Student: The target is a SUEL-type lectin domain-containing protein from the gilthead seabream, Sparus aurata, and the binder is a 93-residue, mostly helical minibinder. What should I know about the target first?
Target sequence: SSRNLNFSLQIPGGTTKLHLPLHPSKSVTVPCVTPQILHTVACEHSLAFLQCGKITRSLLVIFVLGADYGRRDSSTCSINRPANHLQNTLCSRPTTKVAESCNGKSSCSVKASNSVFGDPCSDSYKYLVPSTECE
Starting design: NEEEDERVREWFAVNAYEHLLRKARRTAEEIQEELEEHGGGDQQQQQQLQERLVQLIQRTIQRYRQYPYPLSPAAQAQFQGNPFDRLVLEAAQ

In silico complex, binder last:
Amino acid sequence: SSRNLNFSLQIPGGTTKLHLPLHPSKSVTVPCVTPQILHTVACEHSLAFLQCGKITRSLLVIFVLGADYGRRDSSTCSINRPANHLQNTLCSRPTTKVAESCNGKSSCSVKASNSVFGDPCSDSYKYLVPSTECE
Amino acid sequence: NEEEDERVREWFAVNAYEHLLRKARRTAEEIQEELEEHGGGDQQQQQQLQERLVQLIQRTIQRYRQYPYPLSPAAQAQFQGNPFDRLVLEAAQ
Repeated sequence: SSRNLNFSLQIPGGTTKLHLPLHPSKSVTVPCVTPQILHTVACEHSLAFLQCGKITRSLLVIFVLGADYGRRDSSTCSINRPANHLQNTLCSRPTTKVAESCNGKSSCSVKASNSVFGDPCSDSYKYLVPSTECE
Repeated sequence: NEEEDERVREWFAVNAYEHLLRKARRTAEEIQEELEEHGGGDQQQQQQLQERLVQLIQRTIQRYRQYPYPLSPAAQAQFQGNPFDRLVLEAAQ
């Protein structure tokens, strides 16, 4: 069943009472929101292309919220790969290198390779997953 | 090494929460100021501003539910002093 959460938001200048609809199931039904965190996947040996567009004549820039290189499931970047290259799903390592290369730019390209990020797990086919926002 | 990886995740988590919450909080403050400027005036405008505030909060909660790096309990303390930040963090957990 659905419940509404009643609360008061206290910020400088006053307090506003709000009703926040909540659903007790595993899904959230807030249909009017555009997702703002983007998750990009670049398979090993390919380039990750990160790009922001424009909103109302303003050029948006990349803000990197995280990036992982390695493998954390068996289905991503799996087409035409032998099963033993997909089995180690515990070798995803976080990296600051995408943020260092891309923050503040409107577009950015980063190679998903061991030469850039190191090799977190030999014998696995790896991929890079940047998480970004445009601002 | 695992210690370095955890430090990187923590750094991203703190920066992400600070960045996204700061933007959302600034927008919430602007909406609240507009509500106070129209205190008791146009009811339709008041209701529209309140709906915008609810939608902003819901959108912020959804973004953080999908964020992959958990914020450690120690780091959560940085956000407990602001009612907006606390609401988002509690609802997103």

Tutor: The sequence may be just one domain of the full protein. SUEL-type lectin domains are best known for binding sugars such as rhamnose and galactose. Everything I describe, structures and effects on binding alike, is predicted, and nothing has been measured.

Student: What does the binding site look like?

Tutor: It is mostly greasy, with charge at its edges. Target strands offer Leu5, Phe7, Leu9, Leu18 and Leu20, and another stretch runs from Phe63 to Asp68. Beside that lies a patch made of Arg93, Pro94, Thr95, Thr96 and Ala99. Glu133 and Glu135 add negative charge. In the starting design, the binder's first helix covers the Pro94 patch with Asp5, Val8, Arg9 and Phe12, while its His19 and Lys23 face the two glutamates. Further along the binder, Arg63, Tyr67 and Tyr69 reach other parts of the site.

Student: The first design has three mutations: isoleucine in place of Val8, glutamine in place of Asn15 and asparagine in place of His19. Val8 packs against the target's Pro94, Thr95 and Thr96. Asn15 has no steady contact. His19 sits on Phe63 and hydrogen-bonds to Glu133 and Glu135. What happens to binding when the binder carries all three?

Tutor: Binding probably improves, so all three are carried forward and this design becomes the incumbent. Ile8 keeps Val8's contacts, Gln15 grazes Phe63, and Asn19 stays on Phe63 but bonds only to Glu135. The binder also shifts in its pose: Lys23 moves its salt bridge from Glu133 to Glu135, and Ile57 now meets Leu20. Isoleucine's extra bulk may suit the greasy patch, but the mutations come together, so none can take the credit.

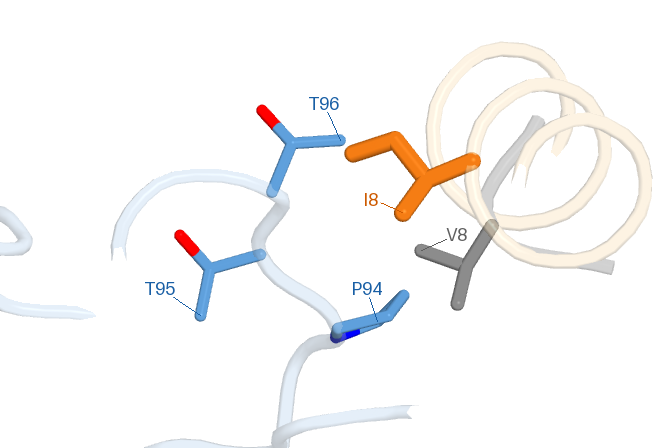
Isoleucine in place of Val8, near target residues Pro94, Thr95 and Thr96; the old side chain is gray, the new one orange and the target's residues blue. The close-ups each come from a single predicted structure, whose polar contacts are dashed; the text follows the consensus of the predictions, so the two can differ.

Student: Next is threonine in place of Asn19, which packs on the target's Phe63 and hydrogen-bonds to Glu135. Does this variant gain or lose affinity?

Tutor: It is predicted to lose affinity, and by a large margin, so asparagine stays. Thr19 still touches Phe63, but the bond to Glu135 is gone. The binder's Trp11 also lets go of Ala99, while Tyr69 picks up Gly66 and a hydrogen bond to Asp68. Losing a polar partner for Glu135 is the likeliest reason.

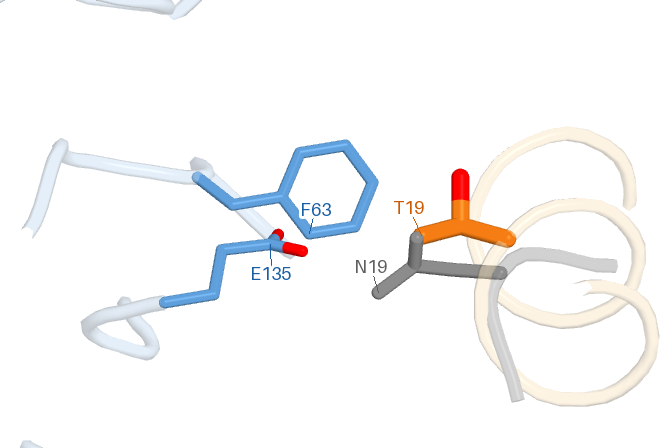
Threonine in place of Asn19, with target residues Phe63 and Glu135.

Student: Imagine a version that differs from the incumbent only by glutamate in place of Ile8, the residue lying on Pro94, Thr95 and Thr96. How would its affinity compare?

Tutor: Far lower than the incumbent's, by prediction, so Ile8 stays. The model no longer places the binder with confidence, so there are no new contacts to read. A likely reason is that glutamate puts a charge where a greasy side chain was packed.

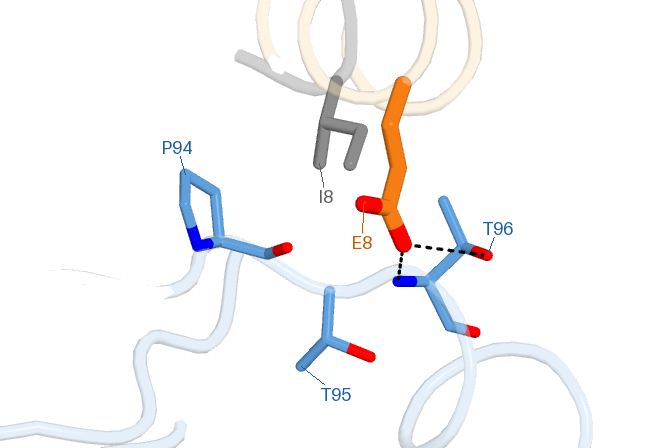
Glutamate in place of Ile8, with target residues Pro94, Thr95 and Thr96.

Student: Now aspartate in place of Glu36, which rests on the target's Gly13 from the far end of the first helix. Does it outperform the incumbent?

Tutor: No, the two are expected to perform alike, and the incumbent is kept. Asp36 keeps the charge on a shorter side chain and has no steady contact. The touch on Gly13 seems to contribute little.

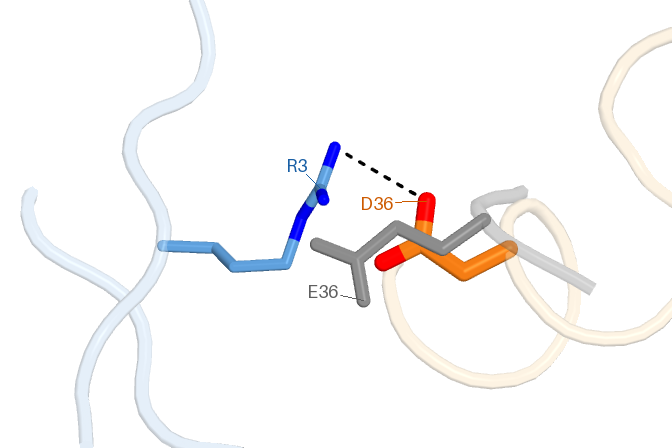
Aspartate in place of Glu36, with target residue Arg3 drawn.

Student: In the last helix, methionine replaces Leu87, which packs on the target's Phe7. In which direction does that push binding?

Tutor: Nowhere, according to the prediction; the incumbent keeps its leucine. Met87 still packs on Phe7. Both side chains are greasy and similar in size, which probably explains the tie.

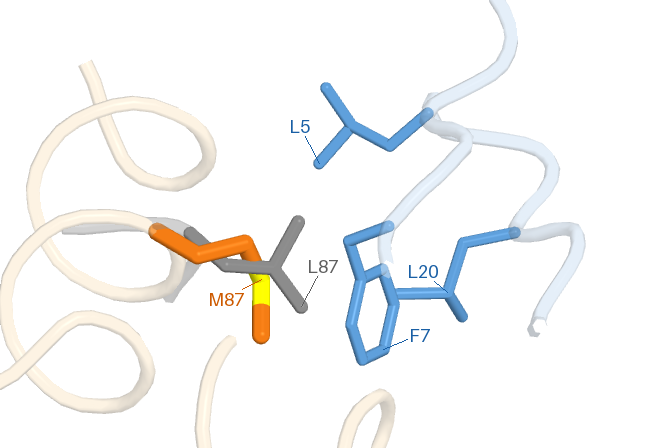
Methionine in place of Leu87, with target residues Leu5, Phe7 and Leu20.

Student: The next design puts serine in place of Gln58, a second-helix residue lying against Leu20. What happens to binding?

Tutor: Binding probably stays level, so the incumbent stands. Ser58 is too short to keep a steady contact, and the binder's Leu53 also loses its hold on Leu9. Since neither loss shows in the outcome, Gln58 looks like a minor contributor.

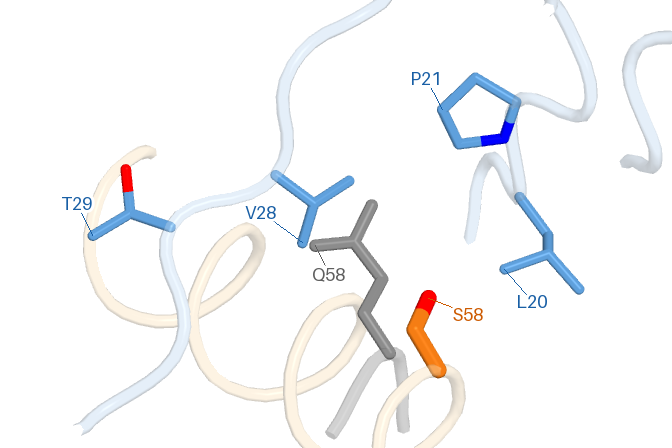
Serine in place of Gln58, with target residues Leu20, Pro21, Val28 and Thr29.

Student: And valine in place of Leu35? The leucine only grazes the target's Thr16. Does the variant gain or lose affinity?

Tutor: Neither; its predicted affinity is about unchanged, and Leu35 remains. Val35 makes no steady contact, and again Leu53 slips off Leu9. Little was at stake here, so a smaller greasy side chain probably costs little.

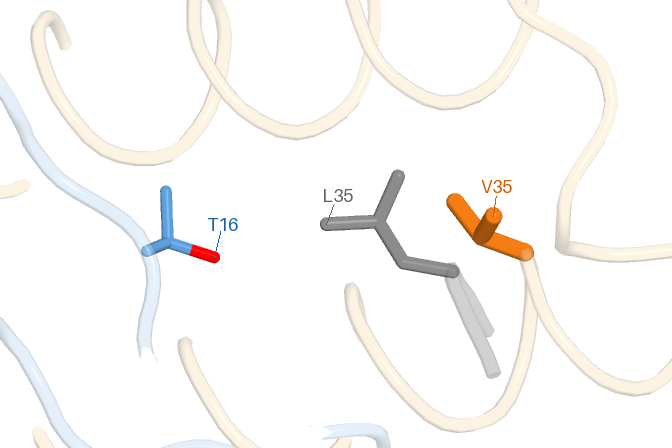
Valine in place of Leu35, with target residue Thr16.

Student: This design has three mutations in the first helix: valine in place of Asp5, leucine in place of Ile8 and tyrosine in place of Phe12. Asp5 packs on Arg93 and Pro94 and forms a salt bridge with Arg93. Ile8 covers Pro94, Thr95 and Thr96. Phe12 reaches Val64, Leu65, Gly66, Thr95, Thr96 and Ala99. How would its affinity compare with the incumbent's?

Tutor: Much lower, the prediction says, and none of the three is adopted. The binder has no trustworthy placement, so I can't list new contacts. Valine removes the charge that pairs with Arg93, and tyrosine brings a polar hydroxyl into a greasy contact. Either could hurt, but the design can't tell us which mutation does the damage.

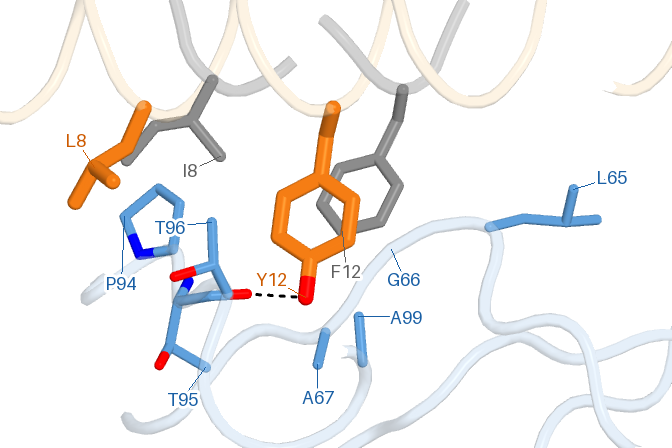
Tyrosine in place of Phe12 and leucine in place of Ile8, with target residues Leu65, Gly66, Ala67, Pro94, Thr95, Thr96 and Ala99.

Student: Then valine in place of Arg9, which lies along the target's Pro94. Does it outperform the incumbent?

Tutor: No, it is expected to underperform badly, and Arg9 is retained. Val9 has no steady contact, and the neighbouring Asp5 loses its salt bridge with Arg93. Valine is shorter and uncharged, so it probably can't replace the arginine's long reach over Pro94.

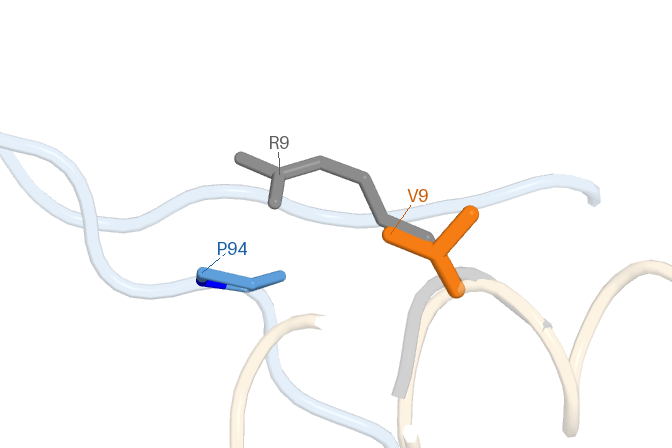
Valine in place of Arg9, with target residue Pro94.

Student: The next one combines leucine in place of Arg9, glutamine in place of Trp11 and phenylalanine in place of Ile57. Arg9 touches Pro94, Trp11 covers Thr96 and Ala99, and Ile57 sits on Phe7 and Leu20. In which direction do they push binding?

Tutor: Sharply downward, as modelled, so the incumbent is unchanged. The interface can't be placed reliably. Losing Arg9 is a plausible part of the problem, since valine there also fails on its own, but the shares of the other two remain unknown.

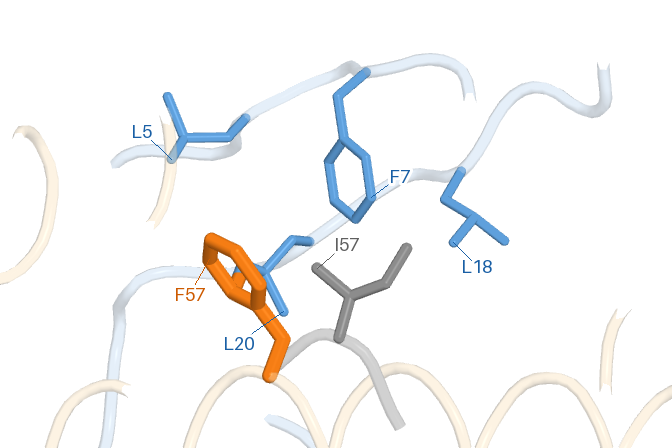
Phenylalanine in place of Ile57, with target residues Leu5, Phe7, Leu18 and Leu20.

Student: Another triple: aspartate in place of Phe12, arginine in place of Gln50 and proline in place of Ile57. Phe12 has its broad contact from Val64 to Gly66 and on to Thr95, Thr96 and Ala99. Gln50 touches Thr16, and Ile57 packs on Phe7 and Leu20. What happens to binding?

Tutor: Binding probably deteriorates, and severely, so all three are dropped. Once more no binding pose can be trusted. Aspartate swaps a large aromatic for a small charge, and proline tends to break helices such as the one holding Ile57. Both are suspects, but nothing here separates them.

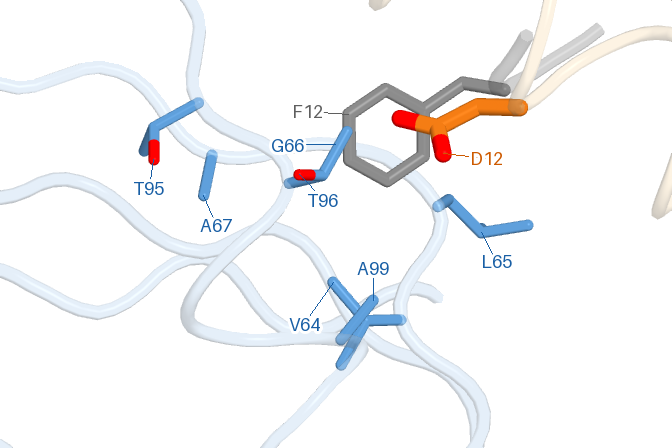
Aspartate in place of Phe12, laid onto the earlier design's pose, with target residues Val64, Leu65, Gly66, Ala67, Thr95, Thr96 and Ala99.

Student: Here is serine in place of Trp11, the residue on Thr96 and Ala99, with nothing else changed. Does it gain or lose affinity?

Tutor: It loses a great deal of affinity in the prediction, and the tryptophan stays. Ser11 has no steady contact. Its neighbours suffer too: Ile8 loses Thr95 and Thr96, and Phe12 loses Val64. A small polar side chain probably can't fill the space of a large aromatic one.

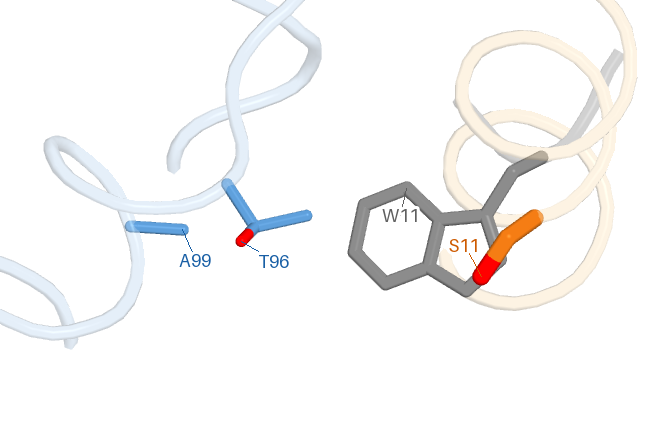
Serine in place of Trp11, with target residues Thr96 and Ala99.

Student: Imagine the incumbent with proline in place of Arg9, histidine in place of Gln55 and lysine in place of Arg59. Arg9 is on Pro94, Gln55 has no steady contact, and Arg59 packs on Val30. How would its affinity compare?

Tutor: Far lower than the incumbent's, by prediction; nothing is carried forward. There is no reliable pose to read. Proline fits poorly inside a helix and also removes Arg9, so it is the natural suspect, though the other two mutations aren't tested alone.

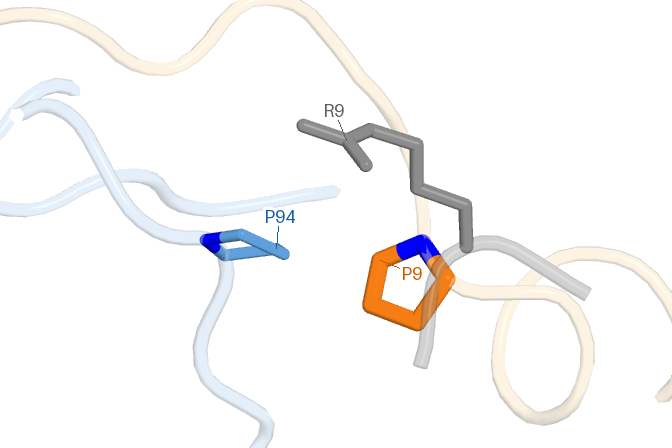
Proline in place of Arg9, laid onto the earlier design's pose, with target residue Pro94.

Student: Now the very first residue: serine in place of Asn1, which just brushes Arg93. Does this variant outperform the incumbent?

Tutor: Yes, it is predicted to outperform it, so Ser1 is carried forward in a new incumbent. Ser1 brushes Arg93 just as Asn1 did. The gains lie elsewhere: Arg63 hydrogen-bonds to the backbone of Pro35 and packs on Ile37, which Tyr67 also reaches. Meanwhile Trp11 loses Ala99 and Leu53 loses Leu9. The contacts don't show how serine would cause any of this.

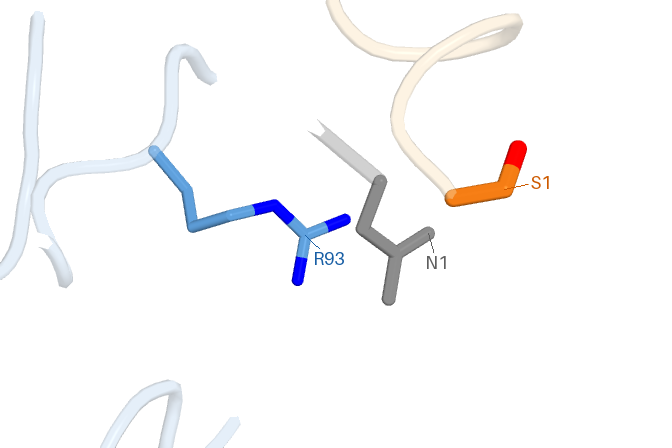
Serine in place of Asn1, with target residue Arg93.

Student: Next, arginine in place of Tyr17, a first-helix residue with no steady contact to the target. In which direction does it push binding?

Tutor: Upward, the prediction suggests, so Arg17 joins the incumbent. It has no steady contact either, and no other contact changes. The interface therefore offers no explanation for the gain.

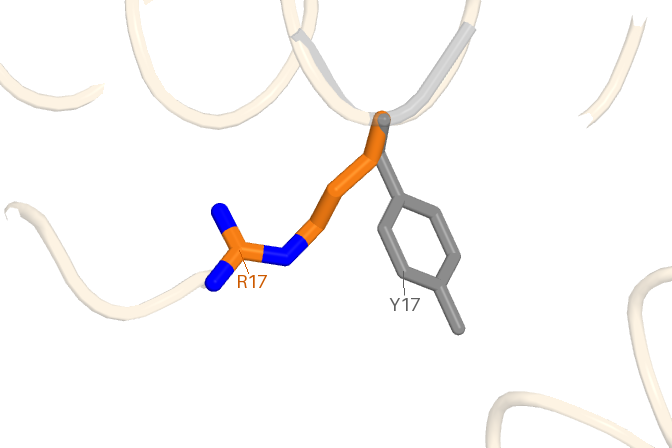
Arginine in place of Tyr17; no target residue is close enough to be drawn.

Student: This design has phenylalanine in place of Asn19, leucine in place of Ala92 and tyrosine in place of Gln93. Asn19 packs on Phe63 and bonds to Glu135, while Ala92 and Gln93 both graze the target's Arg3. What happens to binding?

Tutor: Binding probably deteriorates, plainly though not drastically, and the incumbent holds. Phe19 packs on Phe63 and Glu135 but has lost the hydrogen bond. Leu92 and Tyr93 have no steady contact. Elsewhere Gln50 gains Leu18 and Arg63 loses Ile37. A greasy side chain can't replace the polar link to Glu135, which may matter, but the three mutations aren't separated.

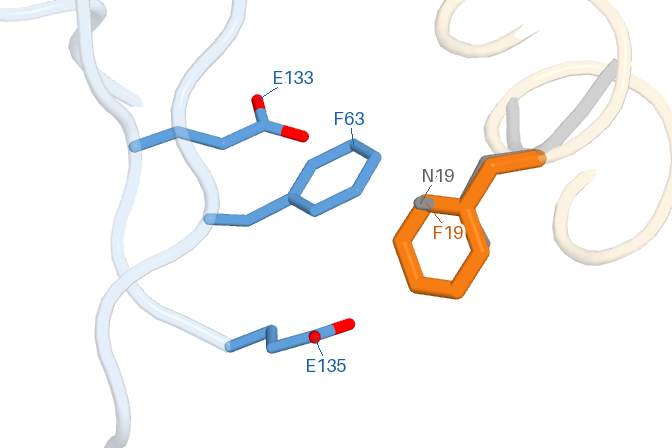
Phenylalanine in place of Asn19, with target residues Phe63, Glu133 and Glu135.

Student: Back to Trp11, which has no steady target contact in the current incumbent. Proline takes its place. Does the variant gain or lose affinity?

Tutor: It loses affinity heavily, as predicted, and Trp11 stays. The binder can't be placed with confidence. Direct contact doesn't explain the loss; proline probably disturbs the helix, though serine's failure here suggests the tryptophan itself also matters.

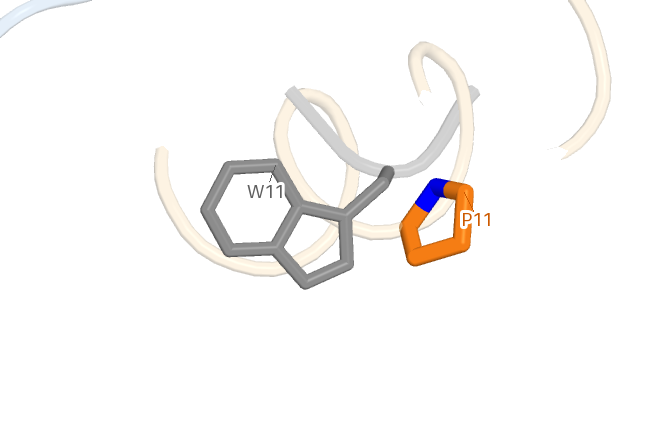
Proline in place of Trp11, laid onto the earlier design's pose; no target residue is close enough to be drawn.

Student: Suppose the only difference from the incumbent is leucine in place of Glu36, the residue on Gly13. How would the affinity compare?

Tutor: Roughly the same, by prediction, so Glu36 is kept. Leu36 just grazes Gly13. With aspartate also neutral here, neither the charge nor the contact seems to count for much.

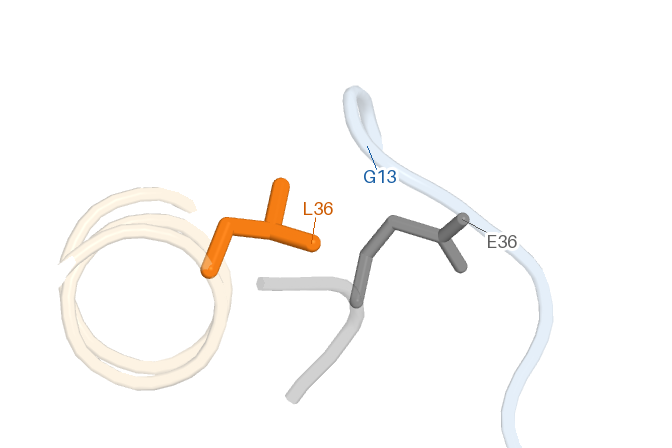
Leucine in place of Glu36, with target residue Gly13.

Student: And tyrosine in place of Asp5, which now touches only the target's Pro94? Does it outperform the incumbent?

Tutor: No, they are expected to perform alike, and Asp5 remains. Tyr5 packs on both Arg93 and Pro94, and the binder's Glu2 forms a salt bridge with Arg93. Tyrosine's larger surface may make up for the lost charge.

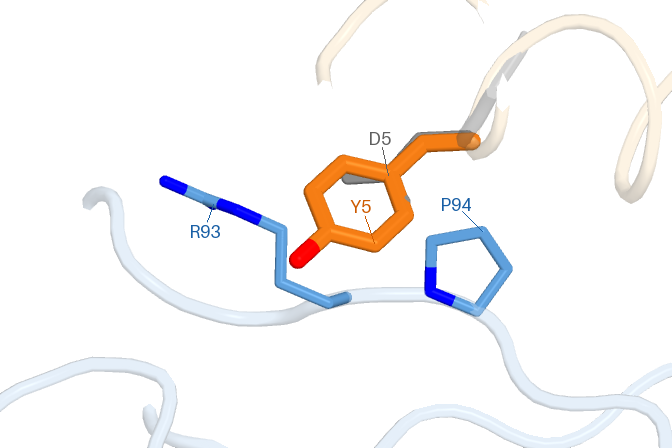
Tyrosine in place of Asp5, with target residues Arg93 and Pro94.

Student: So which design is best overall?

Tutor: The incumbent with Ser1, Ile8, Gln15, Arg17 and Asn19. It is predicted to bind far better than the starting design, though whether it really binds is unknown.
Best design: SEEEDERIREWFAVQARENLLRKARRTAEEIQEELEEHGGGDQQQQQQLQERLVQLIQRTIQRYRQYPYPLSPAAQAQFQGNPFDRLVLEAAQ

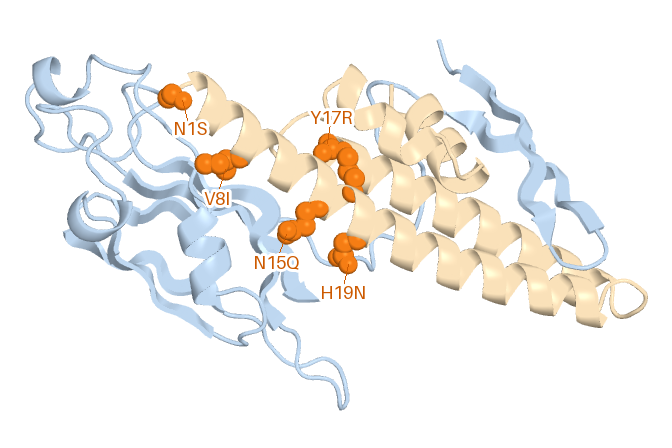
The whole final complex, with the target pale blue, the binder pale orange and the side chains that differ from the start shown as orange spheres.

Student: What does this target want from a binder, then?

Tutor: The predictions favor a first helix that fits the Pro94 patch closely. Position 8 wants a greasy side chain, with isoleucine in the best design; glutamate fails there alone, and leucine fails only in company. Position 9 wants arginine, since valine alone is costly and leucine and proline appear only in failed combinations. Position 11 wants tryptophan, even where it has no steady contact. Phe12 has the broadest contact with the target, so keeping it is sensible, although its replacements were never tested alone.

Student: And beyond that patch?

Tutor: Position 19 wants a polar side chain that can sit on Phe63 and still hydrogen-bond to Glu135. Asparagine does both, threonine loses the bond and does badly, and phenylalanine loses it in a weaker triple. Positive charge suits the glutamates, where Lys23 pairs with Glu135 and Arg63 with Glu133, though neither was varied. Greasy residues such as Ile57 and Leu87 suit the strands around Phe7 and Leu20, and methionine serves as well as leucine at 87.

Student: Where is there freedom, and what should I avoid?

Tutor: Positions 35, 36 and 58 tolerate the changes tried, and position 5 accepts tyrosine. Serine at 1 and arginine at 17 are favored for reasons the contacts don't reveal. Avoid a negative charge at position 8, small side chains at 9 or 11, and proline at 11. Be wary of proline elsewhere in the helices too, though there it was only tried alongside other mutations.